# A nanobody against a peptidase inhibitor family I36 protein

The surface covered by this nanobody was a stretch of β-strands and adjoining loop on a peptidase inhibitor family I36 protein from Streptomycetaceae. It offered a tryptophan and several tyrosines to pack against, with aspartates and backbone groups close by.

Target: MAAAFLAGSSGSASADSSDCKSGWVCLWDYPGYDGAAWSAASGPGYYTVGSKVQGKVSSIWNNSSRTVYLWSECDNYIVLGPGASVYDLSDYNCGGTVYNTWNNRTDSLDIV

Starting nanobody: EVQLVESGGGLVQAGGSLRLSCVASGITLSKDMLAWYRQPPGNERDWVATIKGSAAPYADSVKGRFTVSRDNAKNTLYLQMNSLEPEDTATYYCWDRDYDIWGQGTLVTVSS

The predicted pose of the binder on its target:
């Protein structure tokens, strides 16, 4: 498997849409930008995923102008360019088998 | 006593090379995630490179010039810096995510 995944750019976040402000990187506990949310709103730097979604992250929207690197226990990592999003982290292989996905595994990120 | 100690910094002319070392004592360096960050004079700390399992992502500004590696027998993390530019001038810090500890830093000055 590849060492890194590049998430595609894809417009707007969904049901809690007003909650991911411009300049923020927002994480949700359900696919499709839905459910409990946590955001990294302080600009570039290293962030540990907040307790609202810790161990449960299923979707992400990089609504910032920066590149985001996602970290987990997986041997690989995910890169979100500006405006990129991941609708469902279960679509991303964690290494090894297809059943071992990124769903519920994102634990930290770097915004550069 | 748990600590990380960086060394290998110094004054070097543009185009030159340096190898930084980060030696851990009191712990075994994390097998999961280790990183280098740098703080240019008067500026915020910037991510440089991470060693993550078998992968090693780099900031765009250093990609192709810097290489991160580890030597488990010496309990040491390395940063090989080639083709140095004045913009690489900074104090370089190593970080072990599992223990959430930083070294004291080693100063790199690149003159033109």
């Amino acid at each position: 498997m590849a060492a890194a995944f590049l998430a595609g750019s894809s417009g707007s976040a969904s049901a809690d849409s007003s909650d991911c402000k411009s300049g923020w990187v927002c994480l949700w506990d359900y696919p499709g930008y839905d459910g409990a949310a946590w955001s990294a709103a302080s600009g570039p730097g290293y962030y540990t995923v907040g307790s609202k979604v810790q161990g449960k992250v299923s979707s992400i929207w990089n609504n910032s102008s920066r590149t985001v690197y996602l970290w987990s226990e997986c041997d690989n990592y995910i890169v979100l360019g500006p405006g990129a999003s991941v609708y469902d982290l279960s679509d991303y292989n964690c290494g090894g088998t297809v059943y071992n996905t990124w769903n519920n595994r994102t634990d930290s990120l770097d915004i550069v | 006593e748990v600590q990380l100690v960086e060394s290998g910094g110094g004054l070097v002319q543009a185009g030159g090379s340096l190898r930084l070392s980060c030696v851990a004592s009191g712990i075994t360096l994390s097998k999961d995630m280790l990183a280098w960050y740098r703080q240019p004079p008067g500026n915020e700390r910037d991510w440089v490179a991470t060693i993550k399992g078998s992968a090693a992502p780099y900031a765009d500004s250093v990609k192709g010039r810097f290489t991160v590696s580890r030597d488990n027998a010496k309990n040491t993390l390395y940063l090989q810096m080639n083709s140095l530019e004045p913009e690489d001038t900074a104090t370089y810090y190593c970080w072990d995510r599992d223990y959430d500890i930083w070294g004291q830093g080693t100063l790199v000055t690149v003159s033109s």

Residues are numbered sequentially along each chain, without an antibody numbering scheme. All structures were computed, and every effect on binding is a prediction from how a model rated the interface, not a measurement.

At the start, binder Met33, Trp47, Thr50 and Pro57 gathered around target Trp71, and framework Tyr37 hydrogen-bonded to target Asp110. Each variant was made from the best design so far and compared with it.

## The tryptophan patch and its polar rim

The first variant combined D32E in CDR1 with K52G in CDR2. Asp32 had only grazed target Ser72, while Lys52 hydrogen-bonded to the backbone of target Ser72 and Cys74. Computed binding went down sharply, and no reliable pose emerged. Glycine cannot replace the lysine's reach to that loop, a plausible cause, although the two edits were not separated.

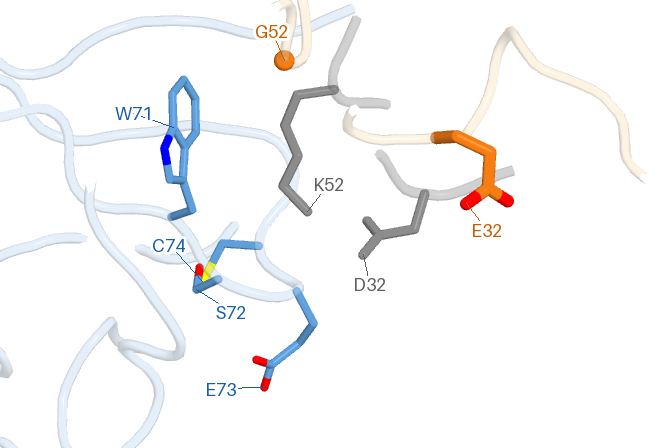
K52G and D32E near target Trp71, Ser72, Glu73 and Cys74, with old side chains gray, new ones orange and target residues blue. In every panel, a dashed line is a polar contact in that particular model; some don't hold up in repeat predictions, and the text doesn't count them.

R97L replaced the CDR3 arginine that formed a salt bridge with target Asp107. The variant ranked far lower and could not be placed with confidence. Leucine offers a carboxylate neither charge nor hydrogen bonds, which probably mattered here.

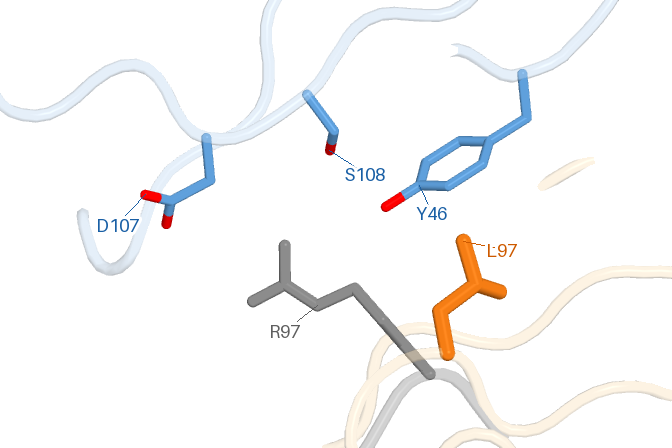
R97L beside target Tyr46, Asp107 and Ser108.

In CDR2, T50G removed a side chain that packed against target Trp71. This was predicted to be very harmful, and the binding mode became uncertain. Glycine may have left a gap against the indole ring and loosened the backbone.

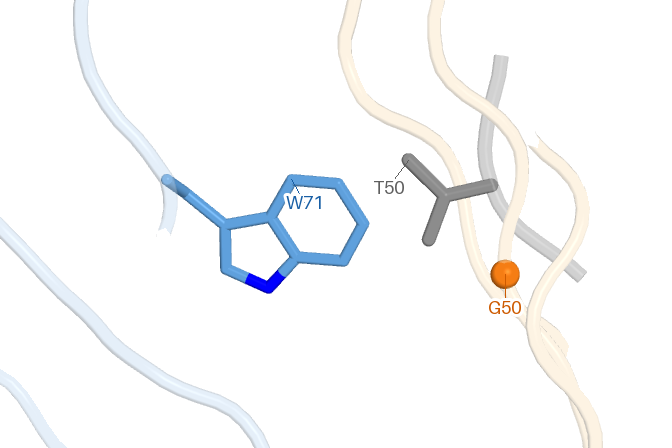
T50G next to target Trp71.

Further along CDR2, P57L changed a proline resting on target Trp71 and Tyr77. The variant was a much poorer predicted binder, with no dependable pose. Leucine is also hydrophobic, so the proline's compact shape or backbone rigidity was probably what counted.

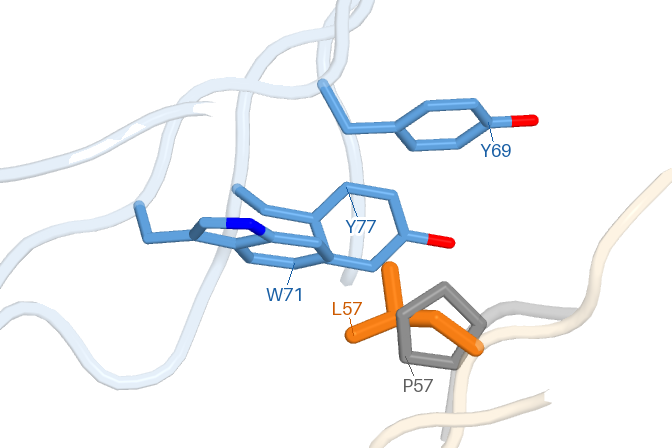
P57L laid onto the earlier design's pose, with target Tyr69, Trp71 and Tyr77.

K52R and R97Q were tried together, altering the lysine on the target's loop backbone and the arginine paired with target Asp107. The pair was inferior by the score, and its placement was unresolved. Loss of the charge at binder position 97 would fit the leucine result, but either edit could have contributed.

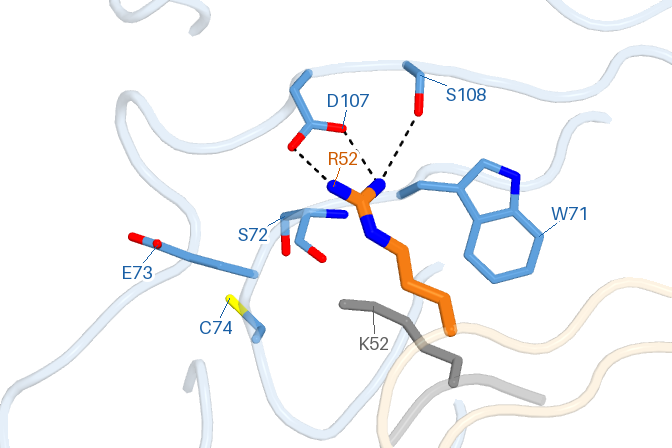
K52R near target Trp71, Ser72, Cys74 and Asp107.

R97N exchanged the same salt-bridging arginine for a short amide. Computed binding fell steeply, leaving no trustworthy pose. Polarity alone apparently could not stand in for arginine's length and charge.

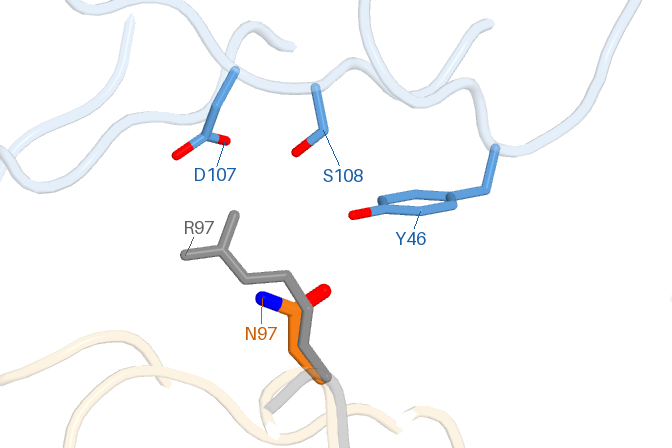
R97N laid onto the earlier design's pose, with target Tyr46, Asp107 and Ser108.

## CDR2 and the edge of the site

Y58W enlarged a CDR2 tyrosine that only brushed target Tyr69. The variant ranked lower and lacked a convincing pose. So marginal a contact does not explain the loss.

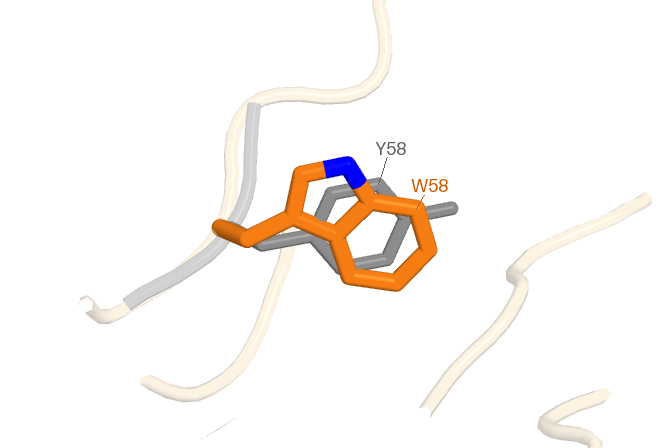
Y58W laid onto the earlier design's pose, with no target residue close enough to be drawn.

Another variant joined K52R to A55M. Lys52 had bonded to the backbone of target Ser72 and Cys74, and Ala55 had packed on target Tyr77. Computed binding went up, and this became the best design so far. Arg52 packed against target Ser72, kept the bond to its backbone and added a salt bridge to target Asp107. Met55 reached beyond target Tyr77 to Ala2, Asp75 and Asn76. A guanidinium can serve backbone and carboxylate at once, and a flexible methionine can follow an uneven surface, so either edit or both may have helped.

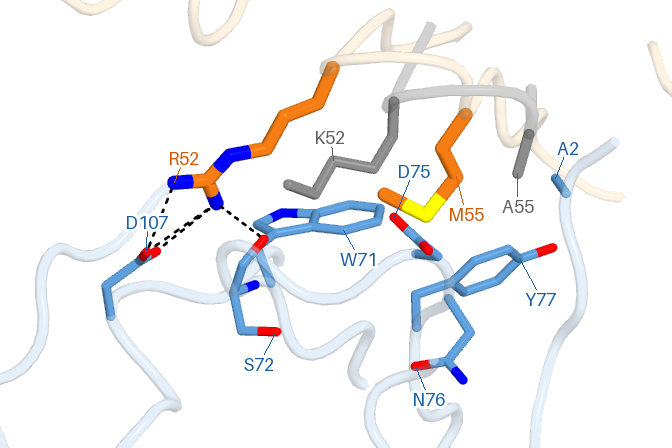
K52R and A55M among target Ala2, Trp71, Ser72, Asp75, Asn76, Tyr77 and Asp107.

## The base of CDR3 and the acidic strand

W95E put an acid in place of the CDR3 tryptophan that packed on target Tyr46. The variant was far superior by the score and was carried forward, along with Arg52 and Met55. Glu95 itself made no lasting contact with the target, but the interface shifted elsewhere. Binder Thr50 gained a hydrogen bond to target Asp110, Arg52 now packed on target Trp71, and Pro57 on target Tyr69. Binder Tyr37 lost its bond to target Asp110, and Trp47 drew away from target Trp71 and Asp110. Removing the bulky indole may have let the nanobody settle into a better fit.

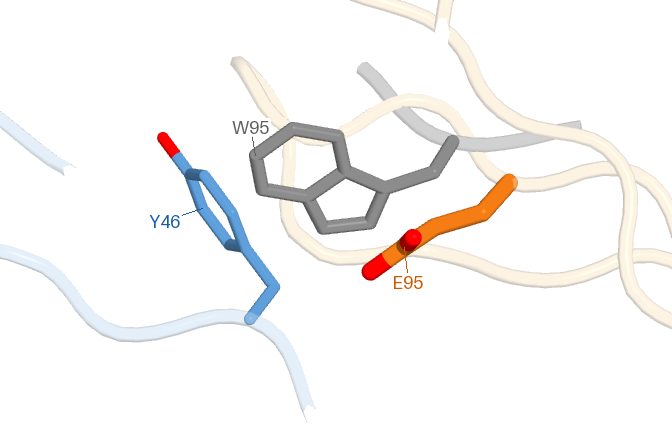
W95E near target Tyr46.

T50V replaced the hydroxyl of Thr50 with a methyl, at a residue that now both packed on target Trp71 and bonded to target Asp110. It proved a far poorer predicted binder. Val50 still touched the tryptophan, but the hydrogen bond was gone, as was the packing of binder Arg52 on target Trp71 and Pro57 on target Tyr69. Since valine and threonine are so alike in shape, the hydroxyl seems to have helped hold this arrangement.

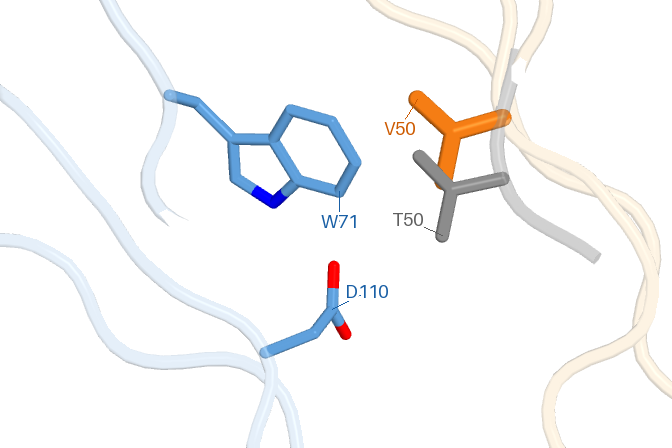
T50V between target Trp71 and Asp110.

## The tip of CDR2

S54M lengthened a serine that lay just within reach of target Ala2. The edit was predicted to be harmless but no help, and was not kept. Met54 only skimmed target Met1 and Ala2, probably too peripheral a contact to matter.

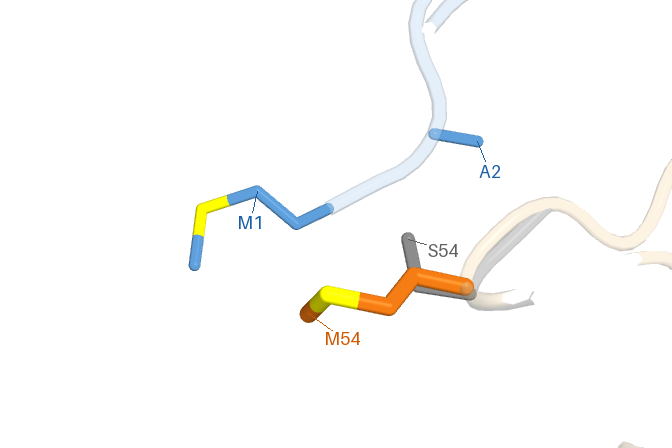
S54M near target Met1 and Ala2.

Next door, M55Y changed the methionine that by now lay across target Ala2, Trp71, Asp75, Asn76 and Tyr77. Computed binding went down a long way. Tyr55 kept contact with target Trp71, Asn76 and Tyr77 and bonded to the backbone of Ser72, but lost Ala2 and Asp75. The rigid ring presumably fitted this surface less well, and a new hydrogen bond did not compensate.

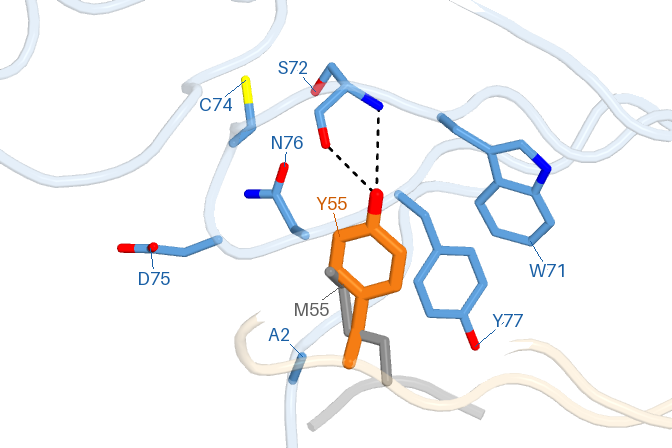
M55Y among target Ala2, Trp71, Ser72, Asp75, Asn76 and Tyr77.

## Around the two aspartates

R97K kept the positive charge at binder position 97, where the arginine now packed on target Tyr46 and paired with Asp110 instead of Asp107. The variant ranked much lower. Lys97 made both of the same contacts, so these alone do not account for the drop. Arginine's flat guanidinium may suit a ring and a carboxylate better than lysine's compact amine.

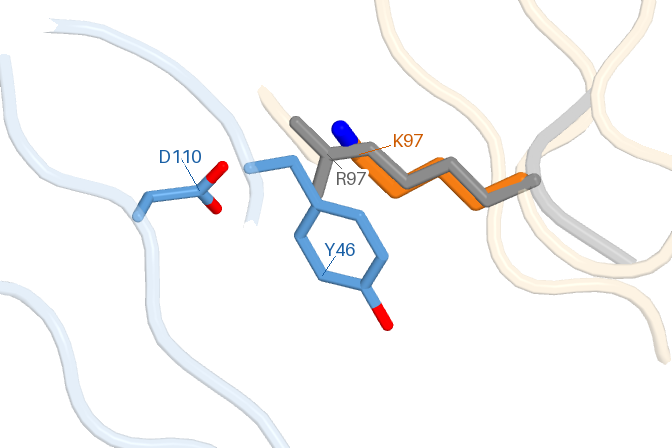
R97K beside target Tyr46 and Asp110.

T50D came with R52H. Both original residues packed on target Trp71; Thr50 also bonded to target Asp110, while Arg52 engaged target Ser72 and Asp107. Together the edits were predicted to be strongly harmful. Asp50 packed on and hydrogen-bonded to target Trp71 but brought its negative charge close to target Asp110, and His52 retained only the tryptophan contact. Repulsion and the missing salt bridge are both likely causes, in unknown proportion.

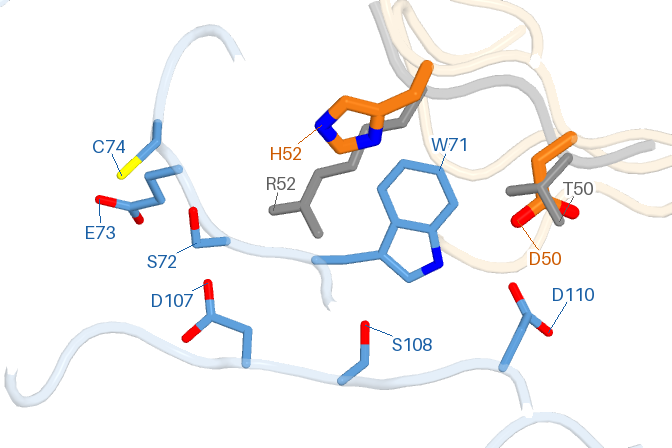
R52H and T50D near target Trp71, Ser72, Asp107 and Asp110.

T50S trimmed the methyl from the threonine lying between target Trp71 and Asp110. The result was a poorer predicted binder, though less so than with valine. Ser50 preserved both the packing and the hydrogen bond, which suggests that the methyl added a closer fit or steadied the hydroxyl.

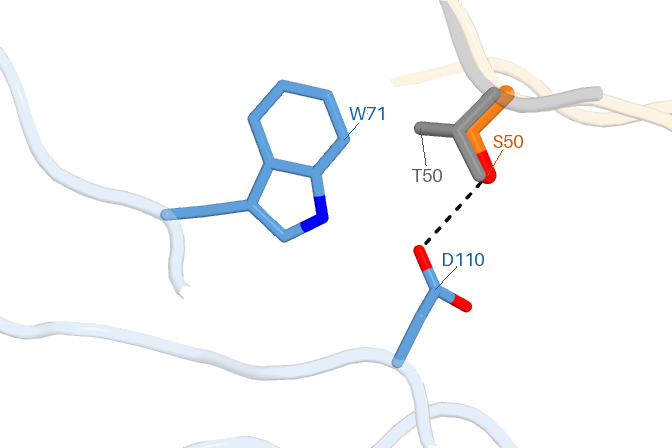
T50S with target Trp71 and Asp110.

R52E reversed the charge of the arginine that spanned target Trp71, Ser72 and Asp107. The variant was markedly inferior by the score, and the model settled on no pose. Glutamate would be expected to repel the aspartate and could not donate a hydrogen bond to the loop backbone.

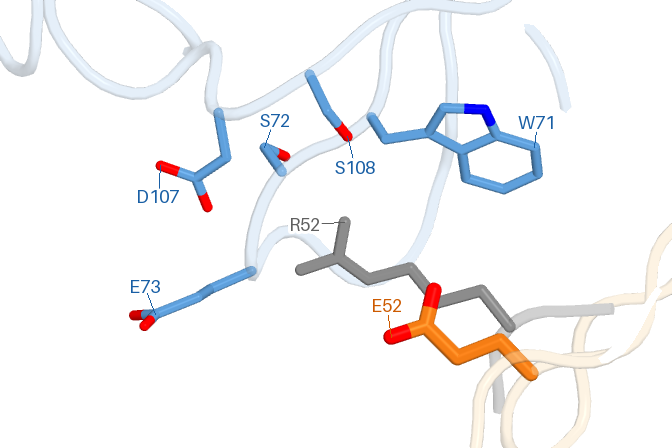
R52E near target Trp71, Ser72, Glu73 and Asp107.

T50E and R52F together replaced the threonine bonded to target Asp110 and the arginine paired with target Asp107. Computed binding dropped heavily, with no credible placement. An acid near one aspartate and an uncharged ring near the other could each have been responsible.

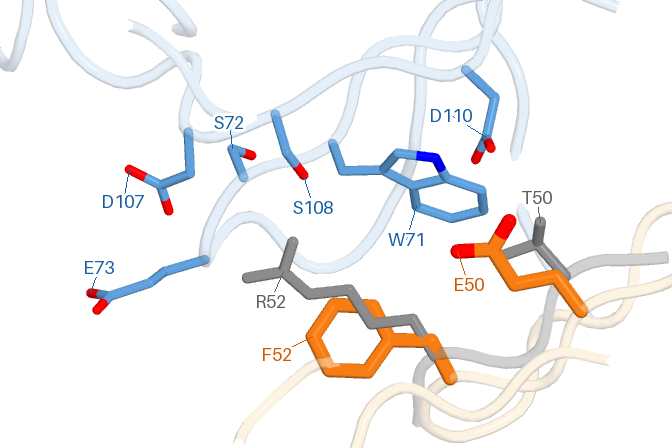
R52F and T50E near target Trp71, Ser72, Asp107 and Asp110.

R97S shortened the arginine that contacted target Tyr46 and Asp110. This variant ranked far lower, and its pose was indeterminate. Serine is uncharged and probably too short to reach either partner.

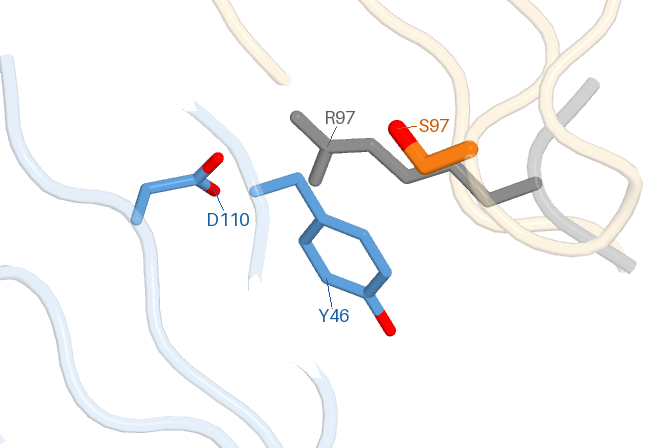
R97S beside target Tyr46 and Asp110.

## The complete interface

The best design overall carried K52R, A55M and W95E. It was a far better predicted binder than the starting nanobody, and its interface was modelled with confidence.

Final nanobody: EVQLVESGGGLVQAGGSLRLSCVASGITLSKDMLAWYRQPPGNERDWVATIRGSMAPYADSVKGRFTVSRDNAKNTLYLQMNSLEPEDTATYYCEDRDYDIWGQGTLVTVSS

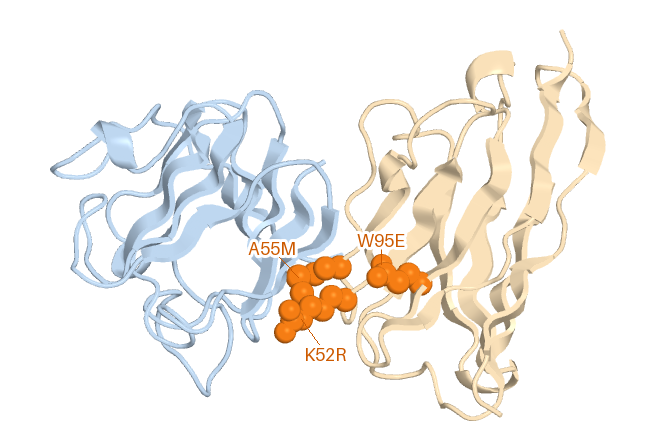
The whole final complex, with the target pale blue, the binder pale orange and the side chains that differ from the start as orange spheres.

The predictions favored a binder that surrounds target Trp71 and gives both nearby aspartates a partner. Binder Met33, Thr50, Arg52, Met55 and Pro57 all met that tryptophan, while framework Trp47 covered target Tyr69 and Val112. Position 50 did best as threonine, offering a hydroxyl to target Asp110 and a small branched side chain to the ring. Arginine was preferred at 52, for target Asp107 and the Ser72 backbone, and at 97, for target Asp110 and Tyr46, where even lysine fell well short. Around target Tyr77, the favored pairing was a flexible methionine at 55 and a compact proline at 57.

At binder position 95, glutamate was preferred to tryptophan despite making no steady contact, and extra length at 54 brought nothing. The predictions argued against acids at 50 or 52, any of the tested replacements for Arg97, and greater bulk in the form of Tyr55, Leu57 or Trp58.